Biochemist: Our starting design is a 66-residue minibinder: MKALKKKLRELIKLAREVKEEIREKESSSSSSSSTEEEIFKLRIIYLRLASQIFDVMEEMHEARKR

Its target, from Lactobacillales, is a transposase IS204/IS1001/IS1096/IS1165 DDE domain-containing protein: MELSENVSQKHIALDNNISTQTVMRAAEGLFVYNKTNFHYLPQNIAFDDFKSGKFATSGMSMILIDSVNHRILDVMKDRGAGQLRAYFNQYSPAARAAVKTITVDLFTPYRAMIKDLFPNANIVADRFHVVTQAYRELNKVRISVMKQFGSDSKEYRQLKRFWKLLMKHENALDYMTSKNRINFKHAYLTDKEVIDRLLALSDELRDAYAFYQVIL

Structure prediction before any mutation:
């Protein structure tokens, strides 16, 4: 299954120094001319949320996406439970019954509402949110281990310097090119060997890294 | 803290095994609705394991503060 549209939108925002809110604002502009067809929903949809600061009175917006072709179906400002239920009730029961999968955030508070409104749909957790949470957990552990060594230690500087390597899929690491690593007493180390050195600092870091690699 | 670390490692092992089973089913030539349903069920199990791992990691974070 390709969940790449949500990931691609985040990657585009990061690569071009553009916030997720800016990407969503541009998507809203693309839909401004179209009236929603409340008699149709595709079989596979996704709900993706983001904080849209100045556009939402509750501070949150939701985007409705066709999960197969990645087209934006609609954008909803001010998503509270009542507002979302009222929105989806505008679709005919036949349109809602036609939906087979609904991709949502793993921790969505709206699972019960979704089951009520979409009786034939299977709920699928969004891989992007799981990856993002695993990233945050690994980063929390890295910072905790840094604090255990103290800010004037070489281990602190090593963990601070090489955080990007920790966040790469192990298949993306360079296993062949040795570089002079000032932070490791000028030893000649590949990226993989740097990772091995970092993971040796803490079994908690090693476990968090292993989990992150499973999730990636 | 020992018990939490042991539980974390067991859950990670299970999550890895489920992910590999999903990969194996995705690589089979069959794209039947039965295979898709099996993959969906495995993904739900995988996500429940991930949620349990997040809970254990949070419990470990709280234990370190004490």

How does the binder sit?

Structural biologist: The complexes are computed models, so all binding outcomes are predictions. On the binder's first helix, Lys5 and Arg9 meet acidic target residues, while Ile12 rests against target Phe211. On its second, Ile53, Phe54 and Met57 gather around that same ring, and His61 hydrogen-bonds to target Glu137.

Biochemist: In the first round, does leucine in place of the binder's Ile12 weaken or strengthen binding?

Structural biologist: It greatly weakens predicted binding. Isoleucine lies against target Phe211, but the leucine variant cannot be placed reliably. Both are equally large and hydrophobic, which suggests that branching matters here.

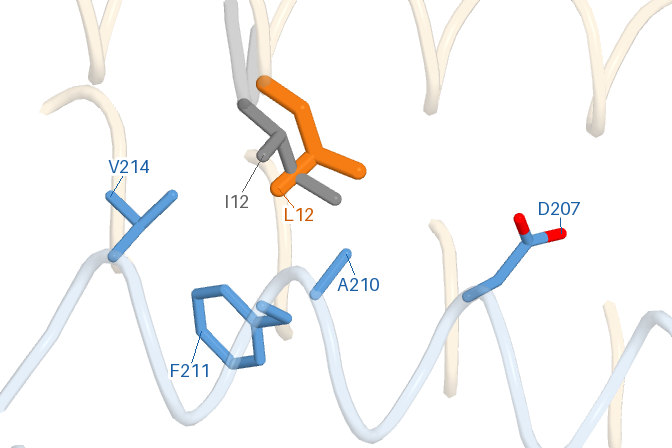
Leucine in place of Ile12 near target Phe211, with the old side chain gray, the new orange and target residues blue. The close-ups each come from a single predicted structure, whose polar contacts are dashed; only those that persist from model to model count as bonds in the text.

Biochemist: What impact does tyrosine in place of Leu8 have?

Structural biologist: Predicted binding strength falls sharply. This first-helix leucine only grazes target Asp207, and with tyrosine no convincing complex emerges. There may be too little room for a ring.

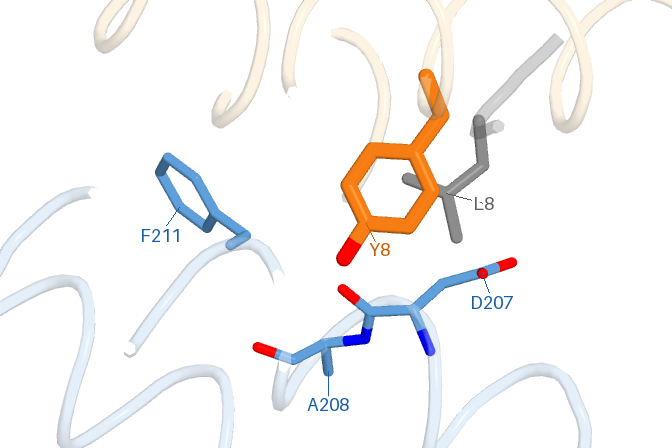
Tyrosine in place of Leu8, near target Asp207, Ala208 and Phe211.

Biochemist: Is tyrosine in place of Lys5, with tryptophan in place of Leu47, favourable or unfavourable?

Structural biologist: Strongly unfavourable, by prediction. Lys5 forms a salt bridge with target Asp203, and Leu47, on the second helix, touches target Ala125. The variant's position is uncertain, and lost charge cannot be separated from added bulk.

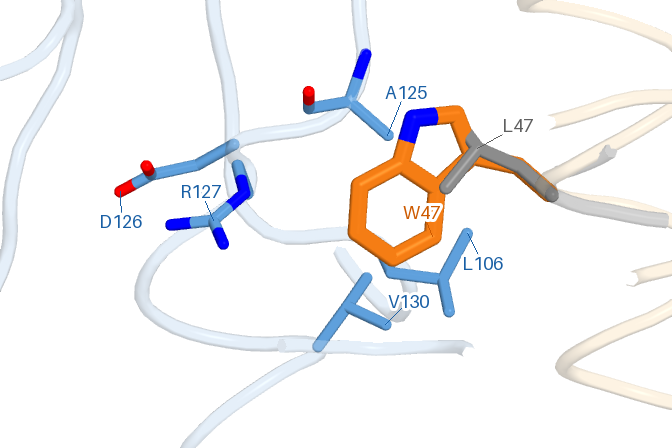
Tryptophan in place of Leu47, overlaid on the earlier pose near target Ala125 and Arg127.

Biochemist: Is glutamate in place of Arg43 likely to strengthen binding?

Structural biologist: No, it is predicted to be neutral. Neither residue at this second-helix position engages the target consistently, which may explain why reversing the charge matters little.

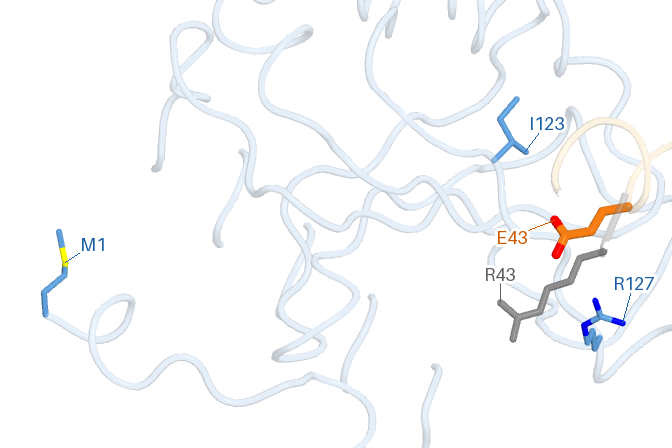
Glutamate in place of Arg43, with target Ile123 and Arg127.

Biochemist: Does methionine in place of Ser51, with tryptophan in place of Phe54, weaken or strengthen binding?

Structural biologist: It weakens modelled binding severely. Ser51 brushes target Phe107, while Phe54 nestles among target residues including Val130, Gln133, Ala134 and Phe211. The variant finds no dependable placement, perhaps because the larger pair overfills this patch.

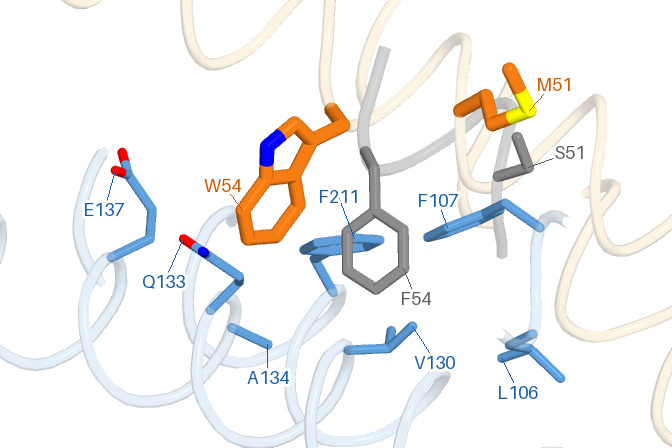
Methionine in place of Ser51 and tryptophan in place of Phe54, near target Phe107 and Phe211.

Biochemist: How is binding affected by lysine in place of Arg43 and aspartate in place of His61?

Structural biologist: Its predicted strength barely changes. Position 43 still has no regular partner. Aspartate gives up histidine's hydrogen bond to target Glu137 and scarcely reaches target Lys140, so that bond seems dispensable here.

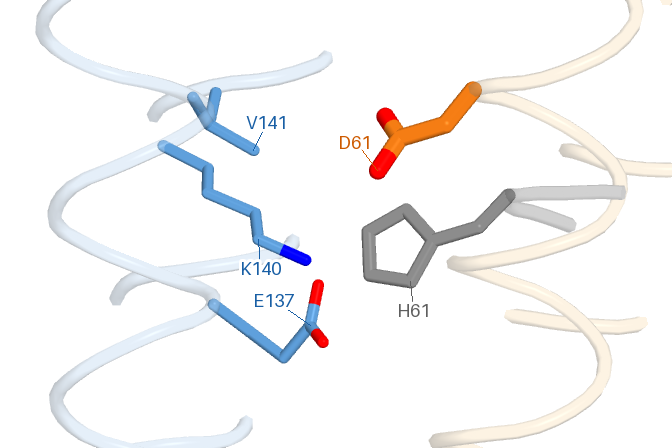
Aspartate in place of His61, near target Glu137 and Lys140.

Biochemist: Is arginine in place of Ile12, with tyrosine in place of Leu47, favourable or unfavourable?

Structural biologist: Very unfavourable in the models. The original residues make nonpolar contacts with target Phe211 and Ala125, respectively, whereas the variant has no trustworthy pose. Either larger, more polar replacement could be responsible. The starting design remains the current lead.

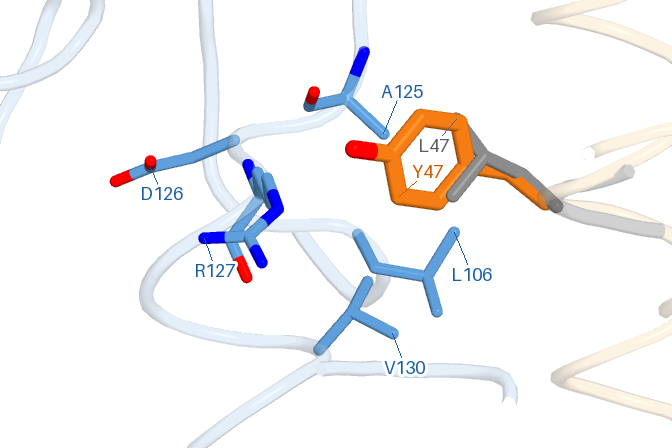
Tyrosine in place of Leu47, overlaid on the earlier pose near target Leu106 and Ala125.

Biochemist: Is leucine in place of both Tyr46 and Phe54 likely to strengthen binding?

Structural biologist: Yes, the predicted gain is large, and this becomes the current lead. Leu46 loses tyrosine's hydrogen bond to the backbone of target Val214 but still touches target Ile215. Leu54 keeps a smaller footprint, on target Gln133 and Phe211. Elsewhere, binder Glu37 gains salt bridges to target Arg111 and Lys115, and binder Ile12 reaches target Asp207. Smaller side chains may let the helices settle better, though neither mutation can be credited alone.

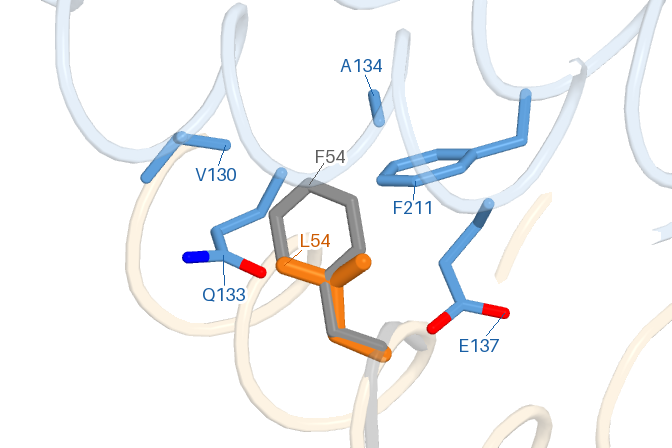
Leucine in place of Phe54 near target Gln133 and Phe211, with the old binder overlaid on the new pose.

Biochemist: Does leucine in place of Ile53, with aspartate in place of His61, weaken or strengthen binding?

Structural biologist: It weakens computed binding greatly. Leu53 still meets target Phe211. Asp61 pairs with target Lys140 but sits near the similarly negative Glu137. Binder Glu37, Leu46 and Leu47 lose contact with target Lys115, Ile215 and Val130, respectively. Repulsion could contribute, but aspartate is tolerated in the earlier pairing, so altered shape at position 53 is also suspect.

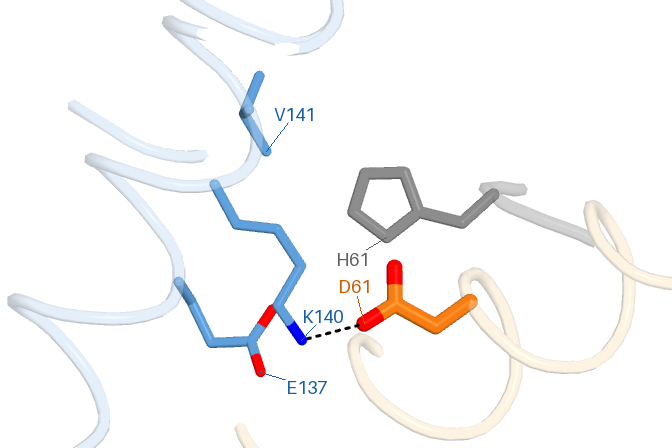
Aspartate in place of His61, beside target Glu137, Lys140 and Val141.

Biochemist: What is the effect of asparagine in place of Ile53?

Structural biologist: Predicted binding drops steeply. Asparagine still touches target Phe211, but a polar amide is probably a poor partner for that hydrophobic ring.

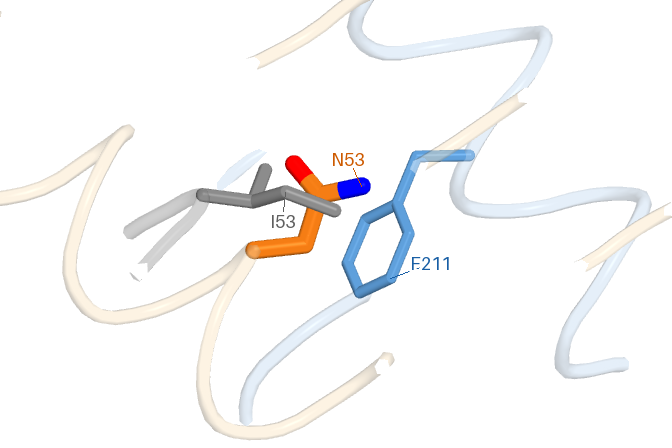
Asparagine in place of Ile53, beside target Phe211.

Biochemist: Is tyrosine in place of Met57 favourable or unfavourable?

Structural biologist: Favourable by prediction, and it joins both leucines in the current lead. Tyrosine keeps methionine's contacts with target Glu137 and Ala208, loses that with Phe211, and hydrogen-bonds to the Ala208 backbone. Binder His61 also settles against target Glu137, while binder Glu58 no longer lies near that like charge. The new bond and eased repulsion may both help.

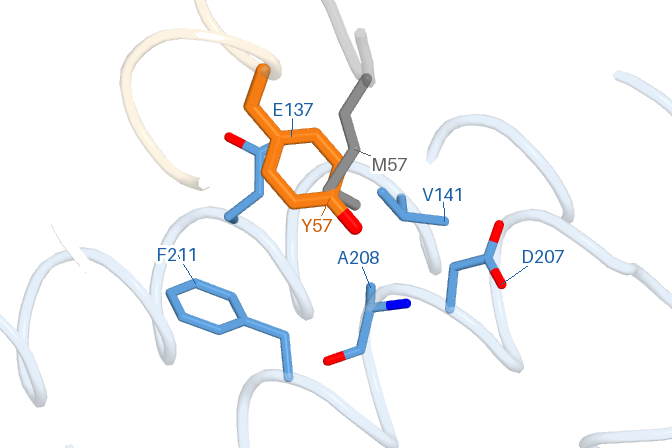
Tyrosine in place of Met57, near target Glu137 and Ala208.

Biochemist: Is asparagine in place of Ile12 likely to strengthen binding?

Structural biologist: No, it is expected to weaken it. Isoleucine now covers target Asp207, Ala210 and Phe211, a surface asparagine only skims. Binder Arg9 also loses its salt bridge to target Asp207, suggesting that Ile12 steadies its neighbours.

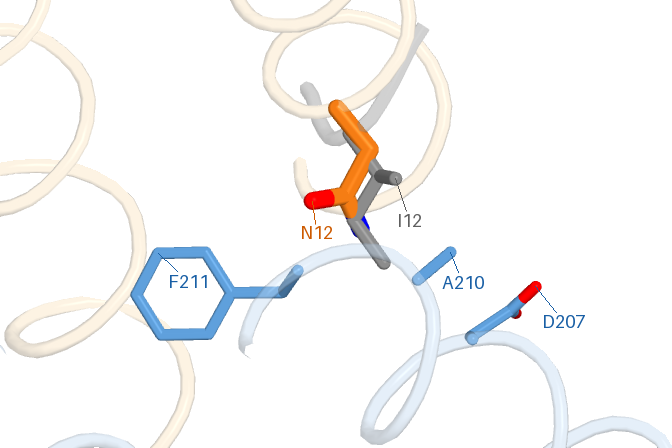
Asparagine in place of Ile12, near target Asp207, Ala210 and Phe211.

Biochemist: Does glycine in place of both Lys5 and Ala50 weaken or strengthen binding?

Structural biologist: Neither; predicted binding holds steady. Lys5's salt bridge, now to target Glu204, disappears, and position 50 on the second helix loosens against target Phe211 and Ile215. The binder shifts, bringing its Ala15 onto target Val214 and its Tyr57 onto target Phe211, which may compensate.

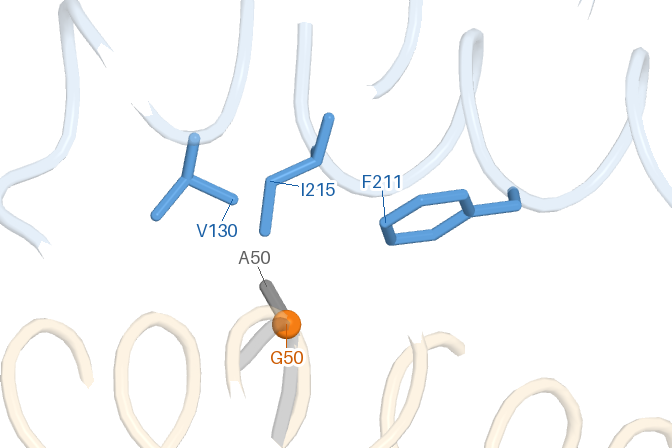
Glycine in place of Ala50 near target Phe211 and Ile215, with the old binder overlaid on the new pose.

Biochemist: What does histidine in place of Ile12 do to binding?

Structural biologist: Its modelled strength decreases greatly. Histidine keeps contact with target Phe211 but not Asp207 or Ala210, and binder Arg9 again loses its salt bridge. A flat, polar ring apparently cannot reproduce isoleucine's fit.

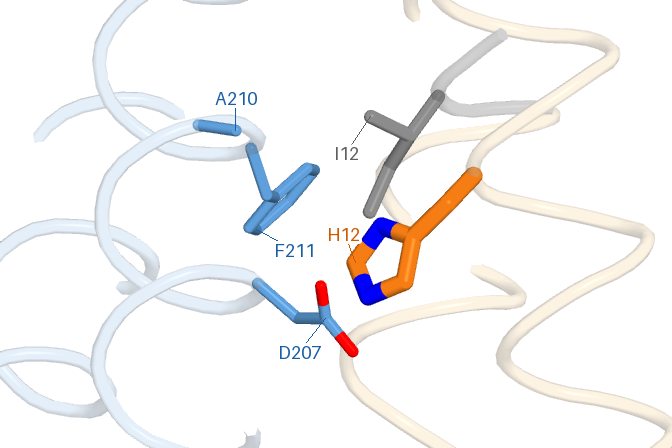
Histidine in place of Ile12, near target Asp207, Ala210 and Phe211.

Biochemist: Is valine in place of Ile44, with glutamate in place of Arg48, favourable or unfavourable?

Structural biologist: Neither; the prediction looks neutral. Position 44 trades glancing contacts with target Thr108 and Ala125 for a firmer one with Val124. Position 48, previously unengaged, just brushes target Ile123. Both second-helix sites seem peripheral.

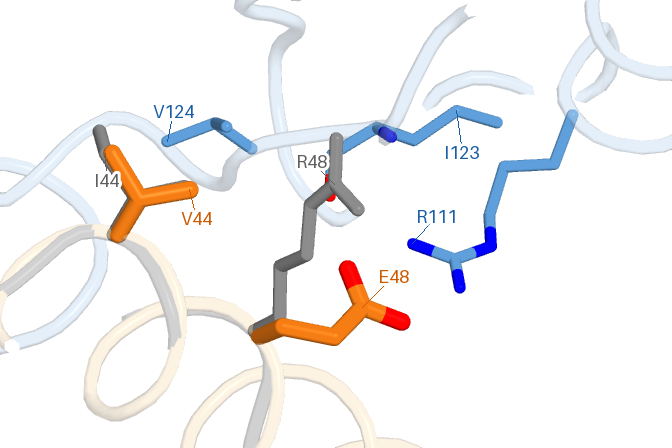
Valine in place of Ile44 and glutamate in place of Arg48 near target Ile123 and Val124, with the old binder overlaid on the new pose.

Biochemist: Is methionine in place of Leu47 likely to strengthen binding?

Structural biologist: No, little change is predicted. Methionine keeps contact with target Arg127 and exchanges Leu106 and Val130 for Val124, while binder Lys19 loses its hydrogen bond to target Gln213. A flexible hydrophobic chain seems an adequate substitute.

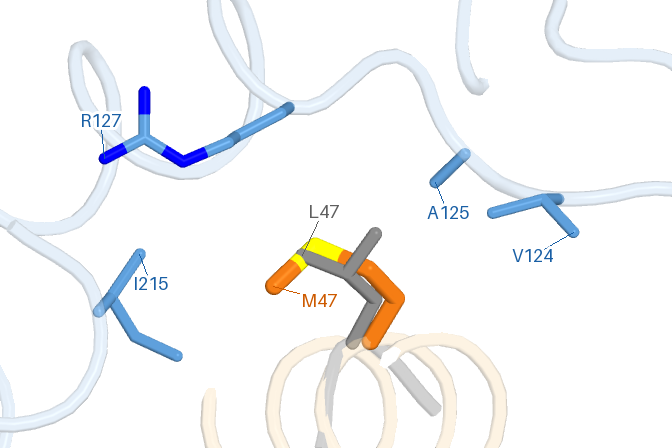
Methionine in place of Leu47 near target Val124 and Arg127, with the old binder overlaid on the new pose.

Biochemist: Does methionine in place of Ser51, by itself, weaken or strengthen binding?

Structural biologist: Neither; computed binding stays level, although methionine reaches target Phe107 where serine has no consistent contact. This casts suspicion on Trp54 in the earlier pairing, though the surrounding design differs.

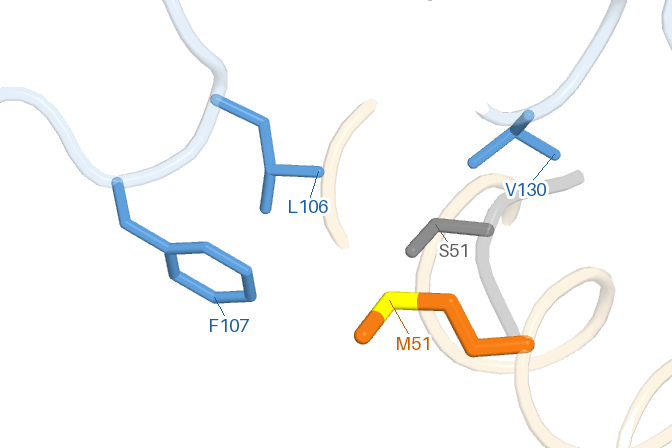
Methionine in place of Ser51, near target Phe107.

Biochemist: What is the impact of alanine in place of Arg16, with phenylalanine in place of Leu54?

Structural biologist: Predicted binding is essentially unaffected. Alanine, on the first helix, retains little of arginine's contact with target Val214, while phenylalanine spreads onto target Val130, Ala134 and Glu137. The binder moves: its Phe40 reaches target Leu106, and its Tyr57 loses the hydrogen bond to target Ala208. Gains and losses may cancel.

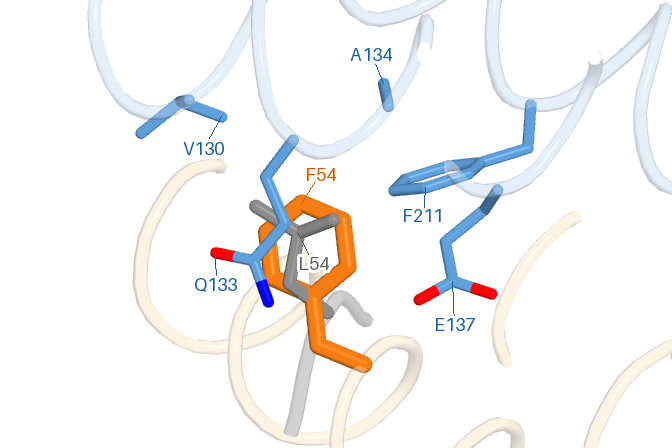
Phenylalanine in place of Leu54, among target Val130, Gln133 and Phe211.

Biochemist: Which design comes out best overall?

Structural biologist: The one carrying just Leu46, Leu54 and Tyr57 as mutations. Its interface is confidently modelled, and it is predicted to bind far better than the start: MKALKKKLRELIKLAREVKEEIREKESSSSSSSSTEEEIFKLRIILLRLASQILDVYEEMHEARKR

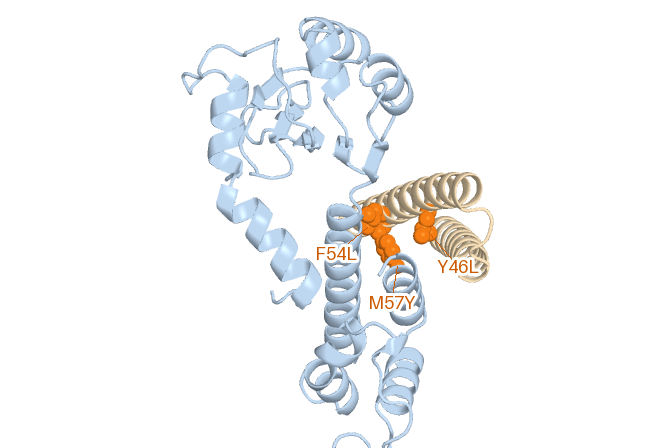
The final complex, with the target pale blue, the binder pale orange and mutated side chains as orange spheres.

Biochemist: What does this target want from a binder?

Structural biologist: The predictions favour closely fitting hydrophobic side chains around target Phe211, especially isoleucine at binder positions 12 and 53. They also favour leucines at 46 and 54, taken together, and a tyrosine at 57 that reaches the backbone of target Ala208. Around this core, binder Arg9, Glu37 and Arg64 pair with target Asp207, Arg111 and Glu204, respectively, though no round tests them directly. Binder position 47 accepts leucine or methionine, and 43, 44, 48 and 51 tolerate some change.

In the binder, the models argue against polar residues at 12 or 53, even leucine at 12, and tyrosine at 8. Large aromatics at 47 and tryptophan at 54 also look risky, though they appear only alongside other mutations.